# Designing a minibinder against a SpoVT-AbrB domain protein

Our target today is a SpoVT-AbrB domain-containing protein from Chloroflexota, or possibly one domain of it. The site is mostly loops, with some strand and helix, and it mixes positive charges with hydrophobic side chains.

Here is the target: MPQLEKGGKWVFGWSIVGVGGEIAIPPAAFSEYGFRVGSEVLFLRGSRRSGGLIIGLPERLAQSKISLQSRVIEQGCIEAGGRIKIPEIAGVNPGSRLLVVRGSRLALSFLAYGPIVEIAQNHPEIEIFV

And here is our starting binder, with three helices and 81 residues: PDEEEFREVKRHLRKIYDRLVRAVRRGDPGRIERALDDLNLVMWLFEDYFDEEMWELIRNRNEDSALRRIIERIKRFIESQ

Predicted starting complex, target first:
Amino acid sequence: MPQLEKGGKWVFGWSIVGVGGEIAIPPAAFSEYGFRVGSEVLFLRGSRRSGGLIIGLPERLAQSKISLQSRVIEQGCIEAGGRIKIPEIAGVNPGSRLLVVRGSRLALSFLAYGPIVEIAQNHPEIEIFV
Amino acid sequence: PDEEEFREVKRHLRKIYDRLVRAVRRGDPGRIERALDDLNLVMWLFEDYFDEEMWELIRNRNEDSALRRIIERIKRFIESQ
């Protein structure tokens, strides 16, 4: 997967938001972040610049000394096929796509818009997951 | 730019700075890595406050002088208005 601008961020791919508000987590990201079917995860609000959300295992986020409780939107559970429902409060519409990038080692980033997403749109080799 | 958010970022960076300086003085690579993971998380939560040079430094944090430069840039951010 191409490494895009902005400090060598690693792109895992695009995840398409389904009609029910669910996405498939790209398999490489799923493995790297230690997700498993049935895992409880926390959703954190994305940045103002990129929107979307950040998803992490509670046990990984607990390693952080950063106070994150005020940024947690909701809790969710990874479903069969590595799929997860995006909370409505994240403001991500069905049919849109999220750019899945290696964020910190603690949590996976899902970008909705912004300069990284705009660059990625010019890279048709980026895999799409439905 | 939201002034309240800027103060929030500064608070996070002050804590990370203190942890990094302490970990470096102790020669504790595990604590250094954990503090850098937190920095990386803050950078993703508050993207607008970090320029391309900062992103390059965190990506290459295992290279010579990268850690020193990261610490210097955090300090400048904390001291900026």

Every structure and every change in binding you will meet is a computed prediction, not a measurement. Edits always refer to the binder, and each is made on the best design so far, which I call the template.

## 1. N40Q/R59D

Should the binder carry N40Q/R59D, its predicted affinity will hold steady, so we keep the template. On helix 2, Q40 still lies against target S104 and adds a hydrogen bond to the backbone of G103. On helix 3, D59 loses arginine's hydrogen bond to the target's G7 backbone and only grazes G8. The effects may cancel, or both may be small.

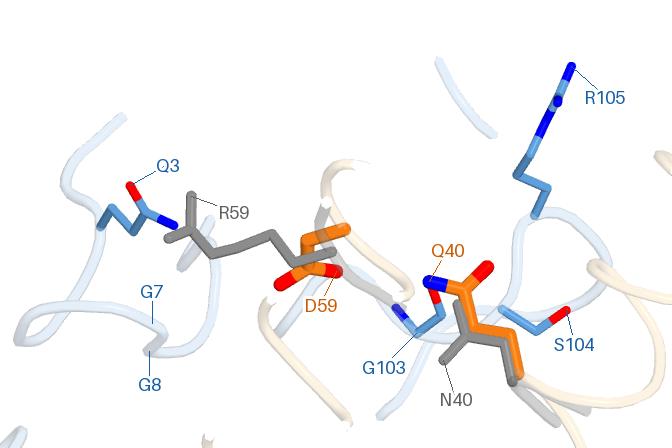
Here are N40Q and R59D near target G7, G8, G103 and S104, with old side chains gray, new ones orange and target residues blue. Only one of the repeated predictions is pictured each time, with dashes for its possible hydrogen bonds; the text goes by what most predictions agree on, which may be fewer bonds.

## 2. E56D

In the presence of E56D, modelled binding appears unaffected, and the edit is not kept. Either acid on helix 3 only brushes target G7, so shortening it probably has little to disturb.

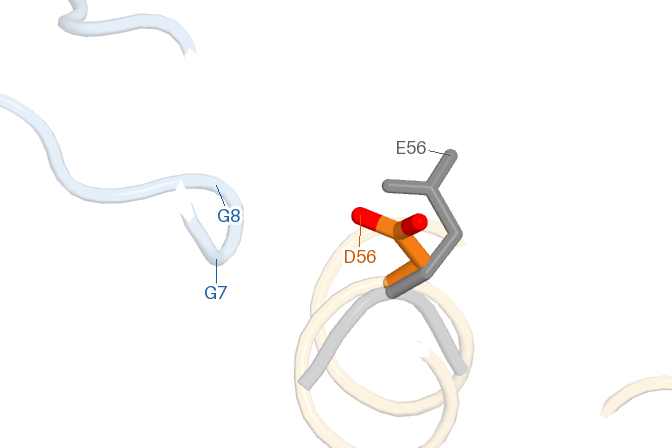
E56D is shown beside target G7 and G8.

## 3. L41I

For the L41I variant, we get a predicted loss relative to the template. On helix 2, L41 rests against target L68. Isoleucine keeps that contact and adds L106, but binder D37 loses L106 and binder D48 no longer nestles against R49. Branching nearer the backbone may fit this hydrophobic patch less well.

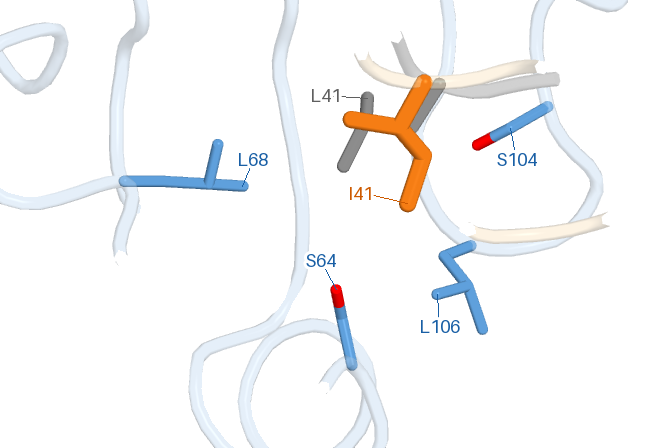
L41I is shown with target L68 and L106.

## 4. D38N

Give the binder D38N, and its affinity is expected to fall. On helix 2, D38 hydrogen-bonds to target S64 and the K65 backbone, and touches I66. Asparagine contacts only S64, and binder V42 also leaves I66. Binder R19 picks up backbone hydrogen bonds to S64 and K65, apparently without compensating. I infer that this loop suits a carboxylate, with both oxygens accepting hydrogen bonds.

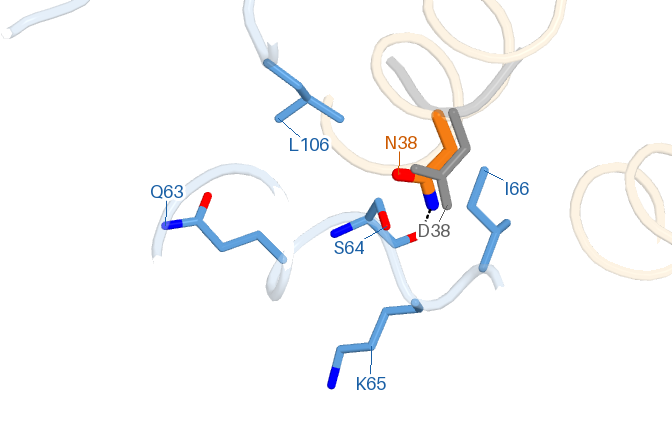
D38N is shown against target S64, K65 and I66.

## 5. N40H

With N40H, predicted binding appears enhanced, and this becomes our template. Histidine sits against target S104, just as asparagine does, while elsewhere binder D48 gains a salt bridge to target R48. The flat ring may cover the loop better, but the local contacts don't explain the gain.

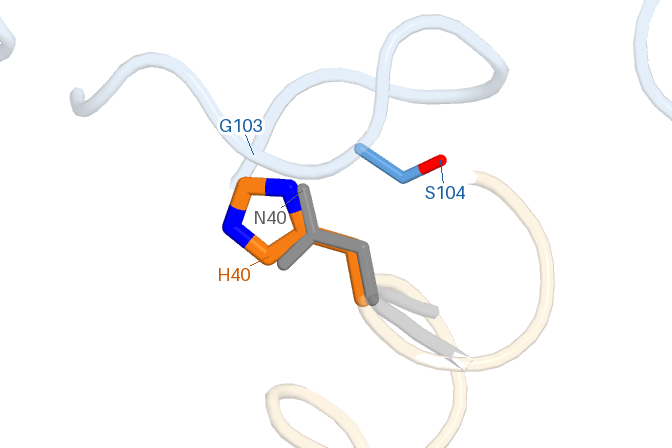
N40H is shown next to target G103 and S104.

## 6. E47D

The computed result for E47D is parity with the template, so E47 stays. In the loop after helix 2, both acids hydrogen-bond to target S47 and S50 and lie against R49. The shorter one has less contact with S47, but keeping those hydrogen bonds seems sufficient.

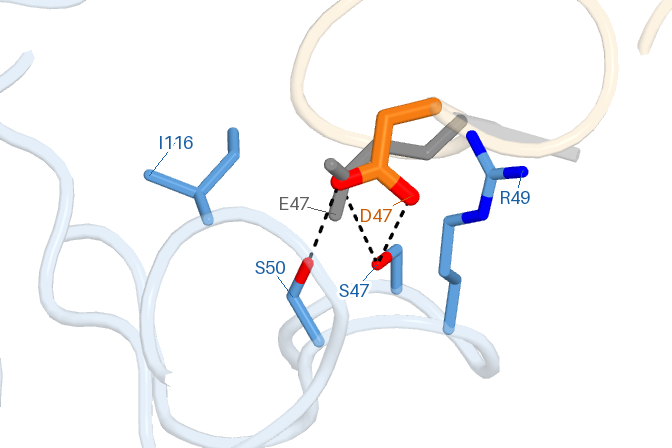
E47D is shown with target S47, R49 and S50.

## 7. W44Y

Should the binder carry W44Y, its predicted affinity will fall sharply. From helix 2, tryptophan spreads across target V101, G103, S109, L111 and I116. Tyrosine keeps only G103, adding contact with K9 and a hydrogen bond to the R102 backbone. Binder D37 also loses contacts with target S104, R105 and L106. The smaller ring seems to surrender hydrophobic surface for too little in return.

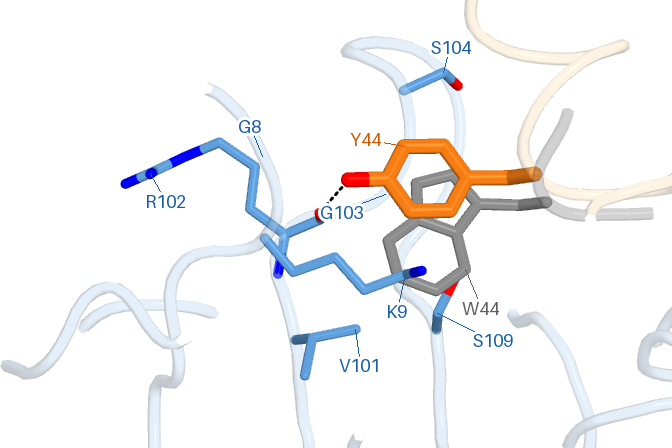
W44Y is shown among target K9, V101, R102, G103 and S109.

## 8. V42W

In the presence of V42W, modelled binding appears diminished. Both side chains reach from helix 2 to target I66, so the extra bulk finds no new partner. Binder L41 gains target I54 and L106, while the bridge from binder D48 to target R48 disappears. Perhaps the large ring nudges the helix out of its preferred position.

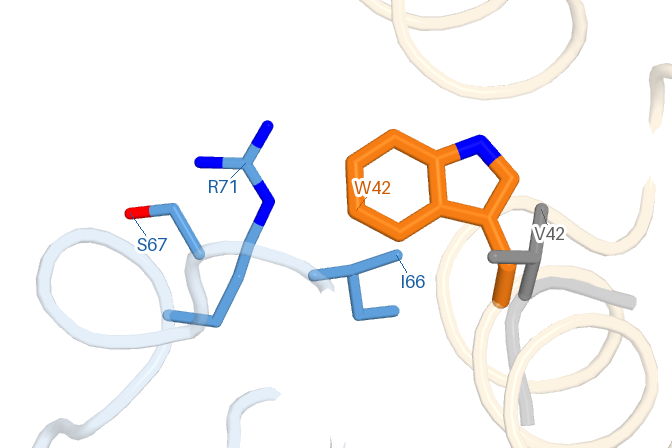
V42W is shown beside target I66, S67 and R71.

## 9. P1A/L41M

For P1A/L41M, the prediction is a loss against the template. Binder position 1 has no lasting target contact either way. M41 keeps target L68 and reaches S104 and A107, but binder D37 again loses L106. I suspect the methionine, although this pair cannot separate the edits.

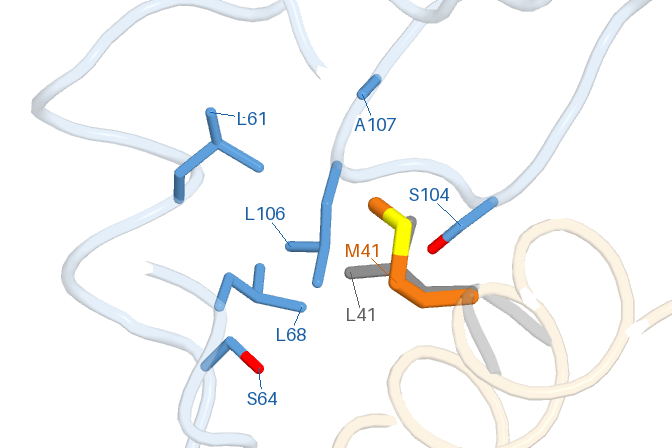
L41M is shown with target L68, S104, L106 and A107.

## 10. H12L

Give the binder H12L, and its affinity is expected to stay level, leaving the template unchanged. On helix 1, leucine meets target I66, as histidine does. Binder V42 loses I66, and binder D48 loses its bridge to R48. Extra hydrophobicity here seems to buy nothing overall.

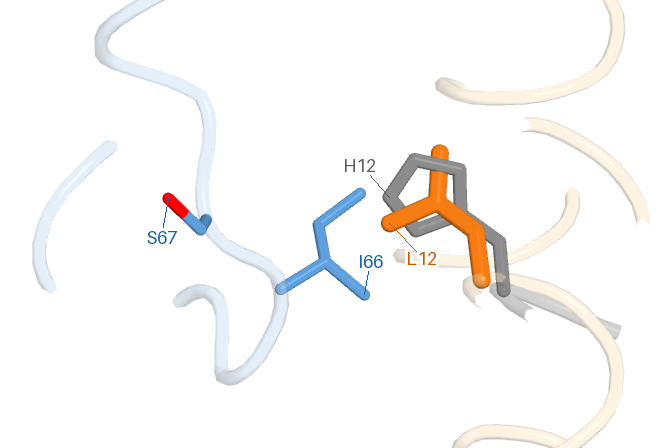
H12L is shown near target I66 and S67.

## 11. L41F

With L41F, predicted binding appears weaker. Phenylalanine keeps target L68 and adds I54, L61, S104, L106 and A107. But look at its binder neighbors: D37 loses L106 and its backbone hydrogen bond to S104, and W44 loses S109. Isoleucine, methionine and phenylalanine at 41 all come with D37 leaving L106, which suggests that leucine's shape lets the surrounding helix settle best.

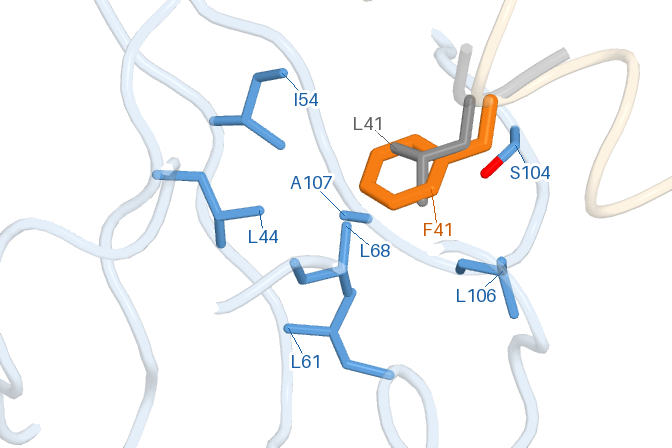
L41F is shown among target I54, L61, L68, S104, L106 and A107.

## 12. E5K

The computed result for E5K is a large loss relative to the template. On helix 1, E5 forms a salt bridge with target R48, whereas lysine finds no stable partner. Binder L45 also loses I54, and binder E47 lies less closely against S47. Reversing the charge beside an arginine plausibly turns attraction into repulsion.

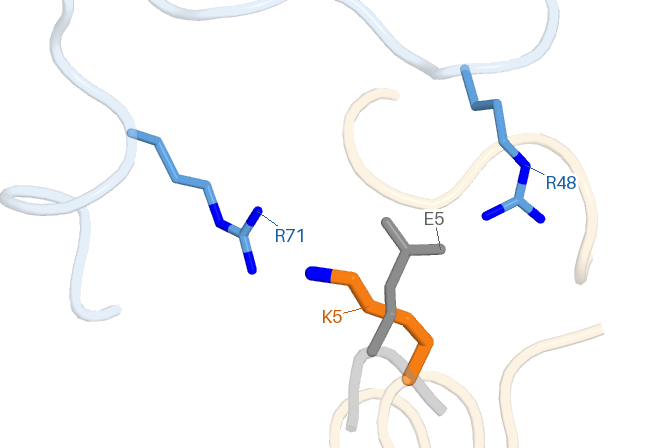
E5K is shown with target R48 and R71.

## 13. L41P/D48S

Should the binder carry L41P/D48S, its predicted affinity will drop steeply. In the template, L41 touches target L68, and loop residue D48 forms salt bridges with R48 and R49. The variant cannot be reliably placed on the target, so we have no new contacts to read. Proline could disrupt helix 2, and serine removes a charge; either or both may be responsible.

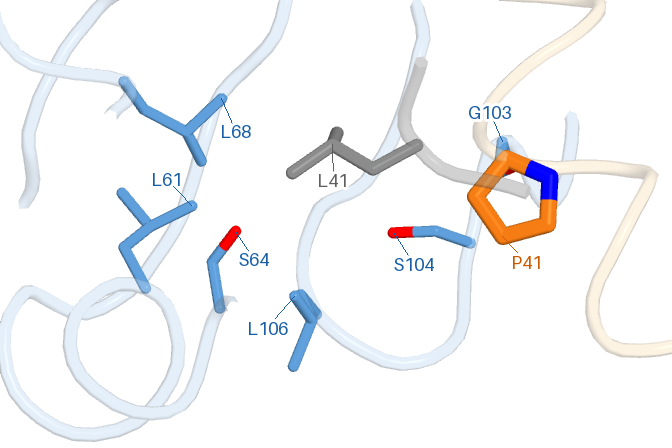
L41P is shown with target L68, S104 and L106.

## 14. E5N/F46P

In the presence of E5N/F46P, modelled binding appears greatly diminished. N5 gives up the salt bridge to target R48, and P46, just after helix 2, gives up phenylalanine's contact with R71. The binder shifts: H40 gains target G103 and L41 gains L106, but W44 leaves V101 and G103, and E33 loses its bridge to R105. Both edits remove an arginine's partner, so I cannot blame just one.

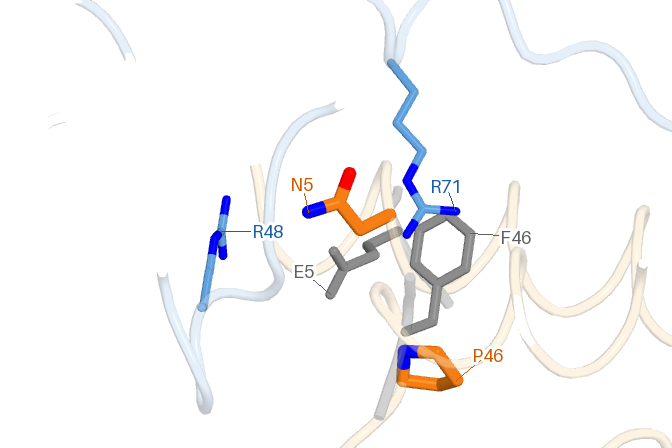
E5N and F46P are shown with target R48 and R71.

## 15. L45M

For L45M, we get a predicted gain over the template, and we carry it forward. At the end of helix 2, methionine trades leucine's contact with target I54 for L68, while still touching R71 and hydrogen-bonding to it through the backbone. The flexible chain may fit this patch better. Notice that the bridge from binder D48 to target R48 goes, so it seems dispensable.

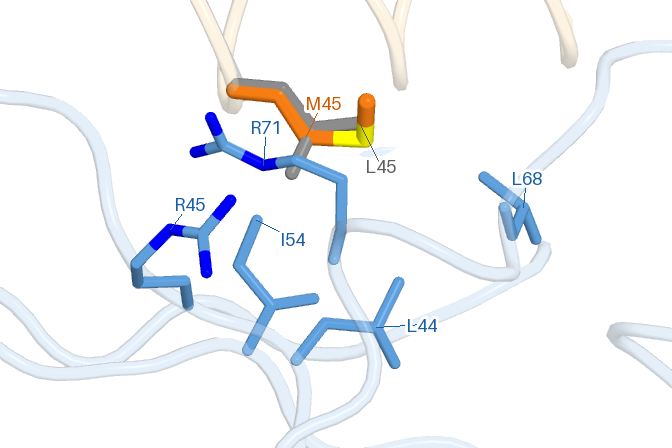
L45M is shown with target I54, L68 and R71.

## 16. H12N/W44D

Give the binder H12N/W44D, and its affinity is expected to rise, so both edits join the template. N12 settles against target I66, which H12 by now only skims. D44 abandons tryptophan's broad hydrophobic contacts for a salt bridge to target K9 and a hydrogen bond to the S104 backbone. Binder E47 also bridges to K9, binder E5 bridges to R71, and binder L41 gains L106.

Why might aspartate fare differently from tyrosine? Both give up hydrophobic contact, but only aspartate offers K9 an opposite charge. That is an inference, and the credit belongs to the pair.

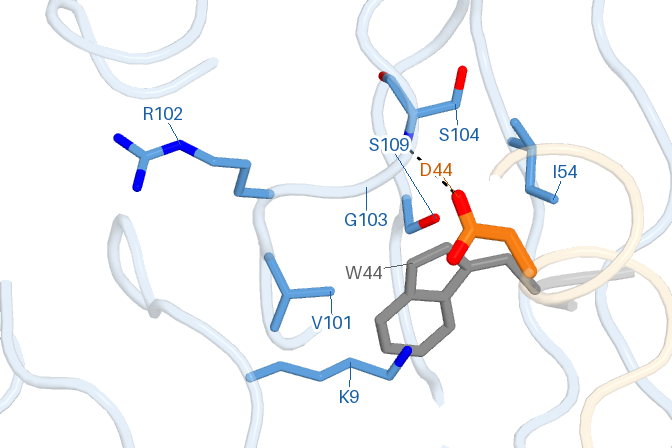
W44D is shown among target K9, V101, G103 and S104.

## 17. D48E/R59Q

With D48E/R59Q, predicted binding appears unchanged, and we keep the template. E48 moves its salt bridge from target R49 to R48, while touching both and hydrogen-bonding to R49 through its backbone. Q59 only skirts target G7 through W10, where arginine rests on G7, and binder L41 loses L106. This looks like an even exchange.

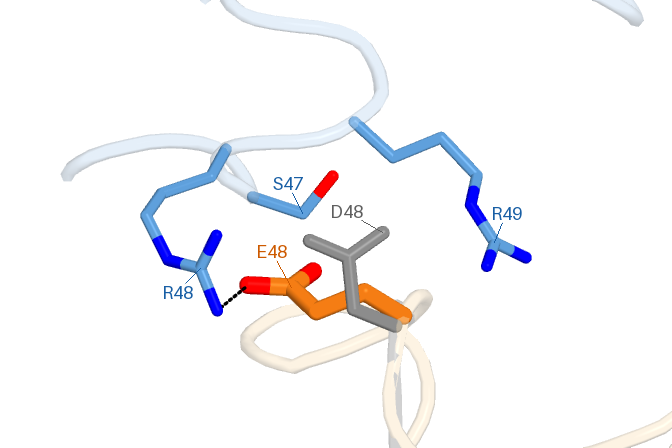
D48E is shown with target S47, R48 and R49.

## What this target wants

Our best design carries H12N/N40H/W44D/L45M and is predicted to bind far better than the start: PDEEEFREVKRNLRKIYDRLVRAVRRGDPGRIERALDDLHLVMDMFEDYFDEEMWELIRNRNEDSALRRIIERIKRFIESQ

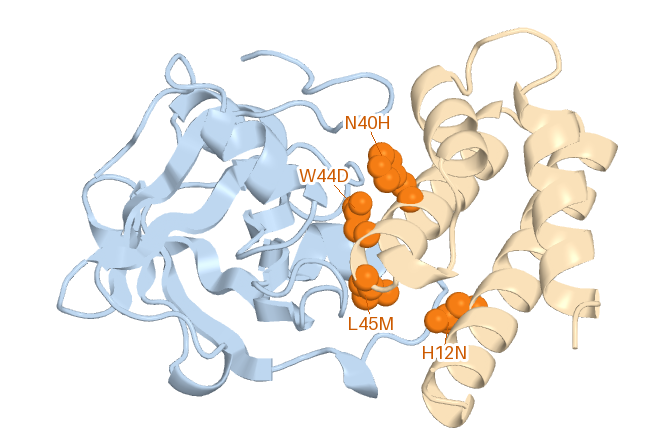
The final complex shows the target in pale blue, the binder in pale orange and the changed side chains as orange spheres.

The predictions favor a hydrophobic center on helix 2, with binder L41 and M45 against target L68 and its neighbors, and modestly sized V42 against I66. Binder F46 covers target R71, and H40 lies along G103 and S104.

Around that center, they favor acids: binder E5 for target R48 and R71, E33 and D37 for R105, D38 for the S64 and K65 loop, and D48 for R49. Binder D44, adopted together with N12, joins E47 at target K9. Binder positions 12, 56 and 59 seem tolerant, as does acid length at 47 and 48.

They disfavor a positive charge at binder position 5, an amide at 38, every replacement tried at 41, bulk at 42 and tyrosine at 44. Be wary also of proline at 41 or 46, though each comes paired with the loss of an acid. And when a side chain gains contacts, check what its neighbors lose.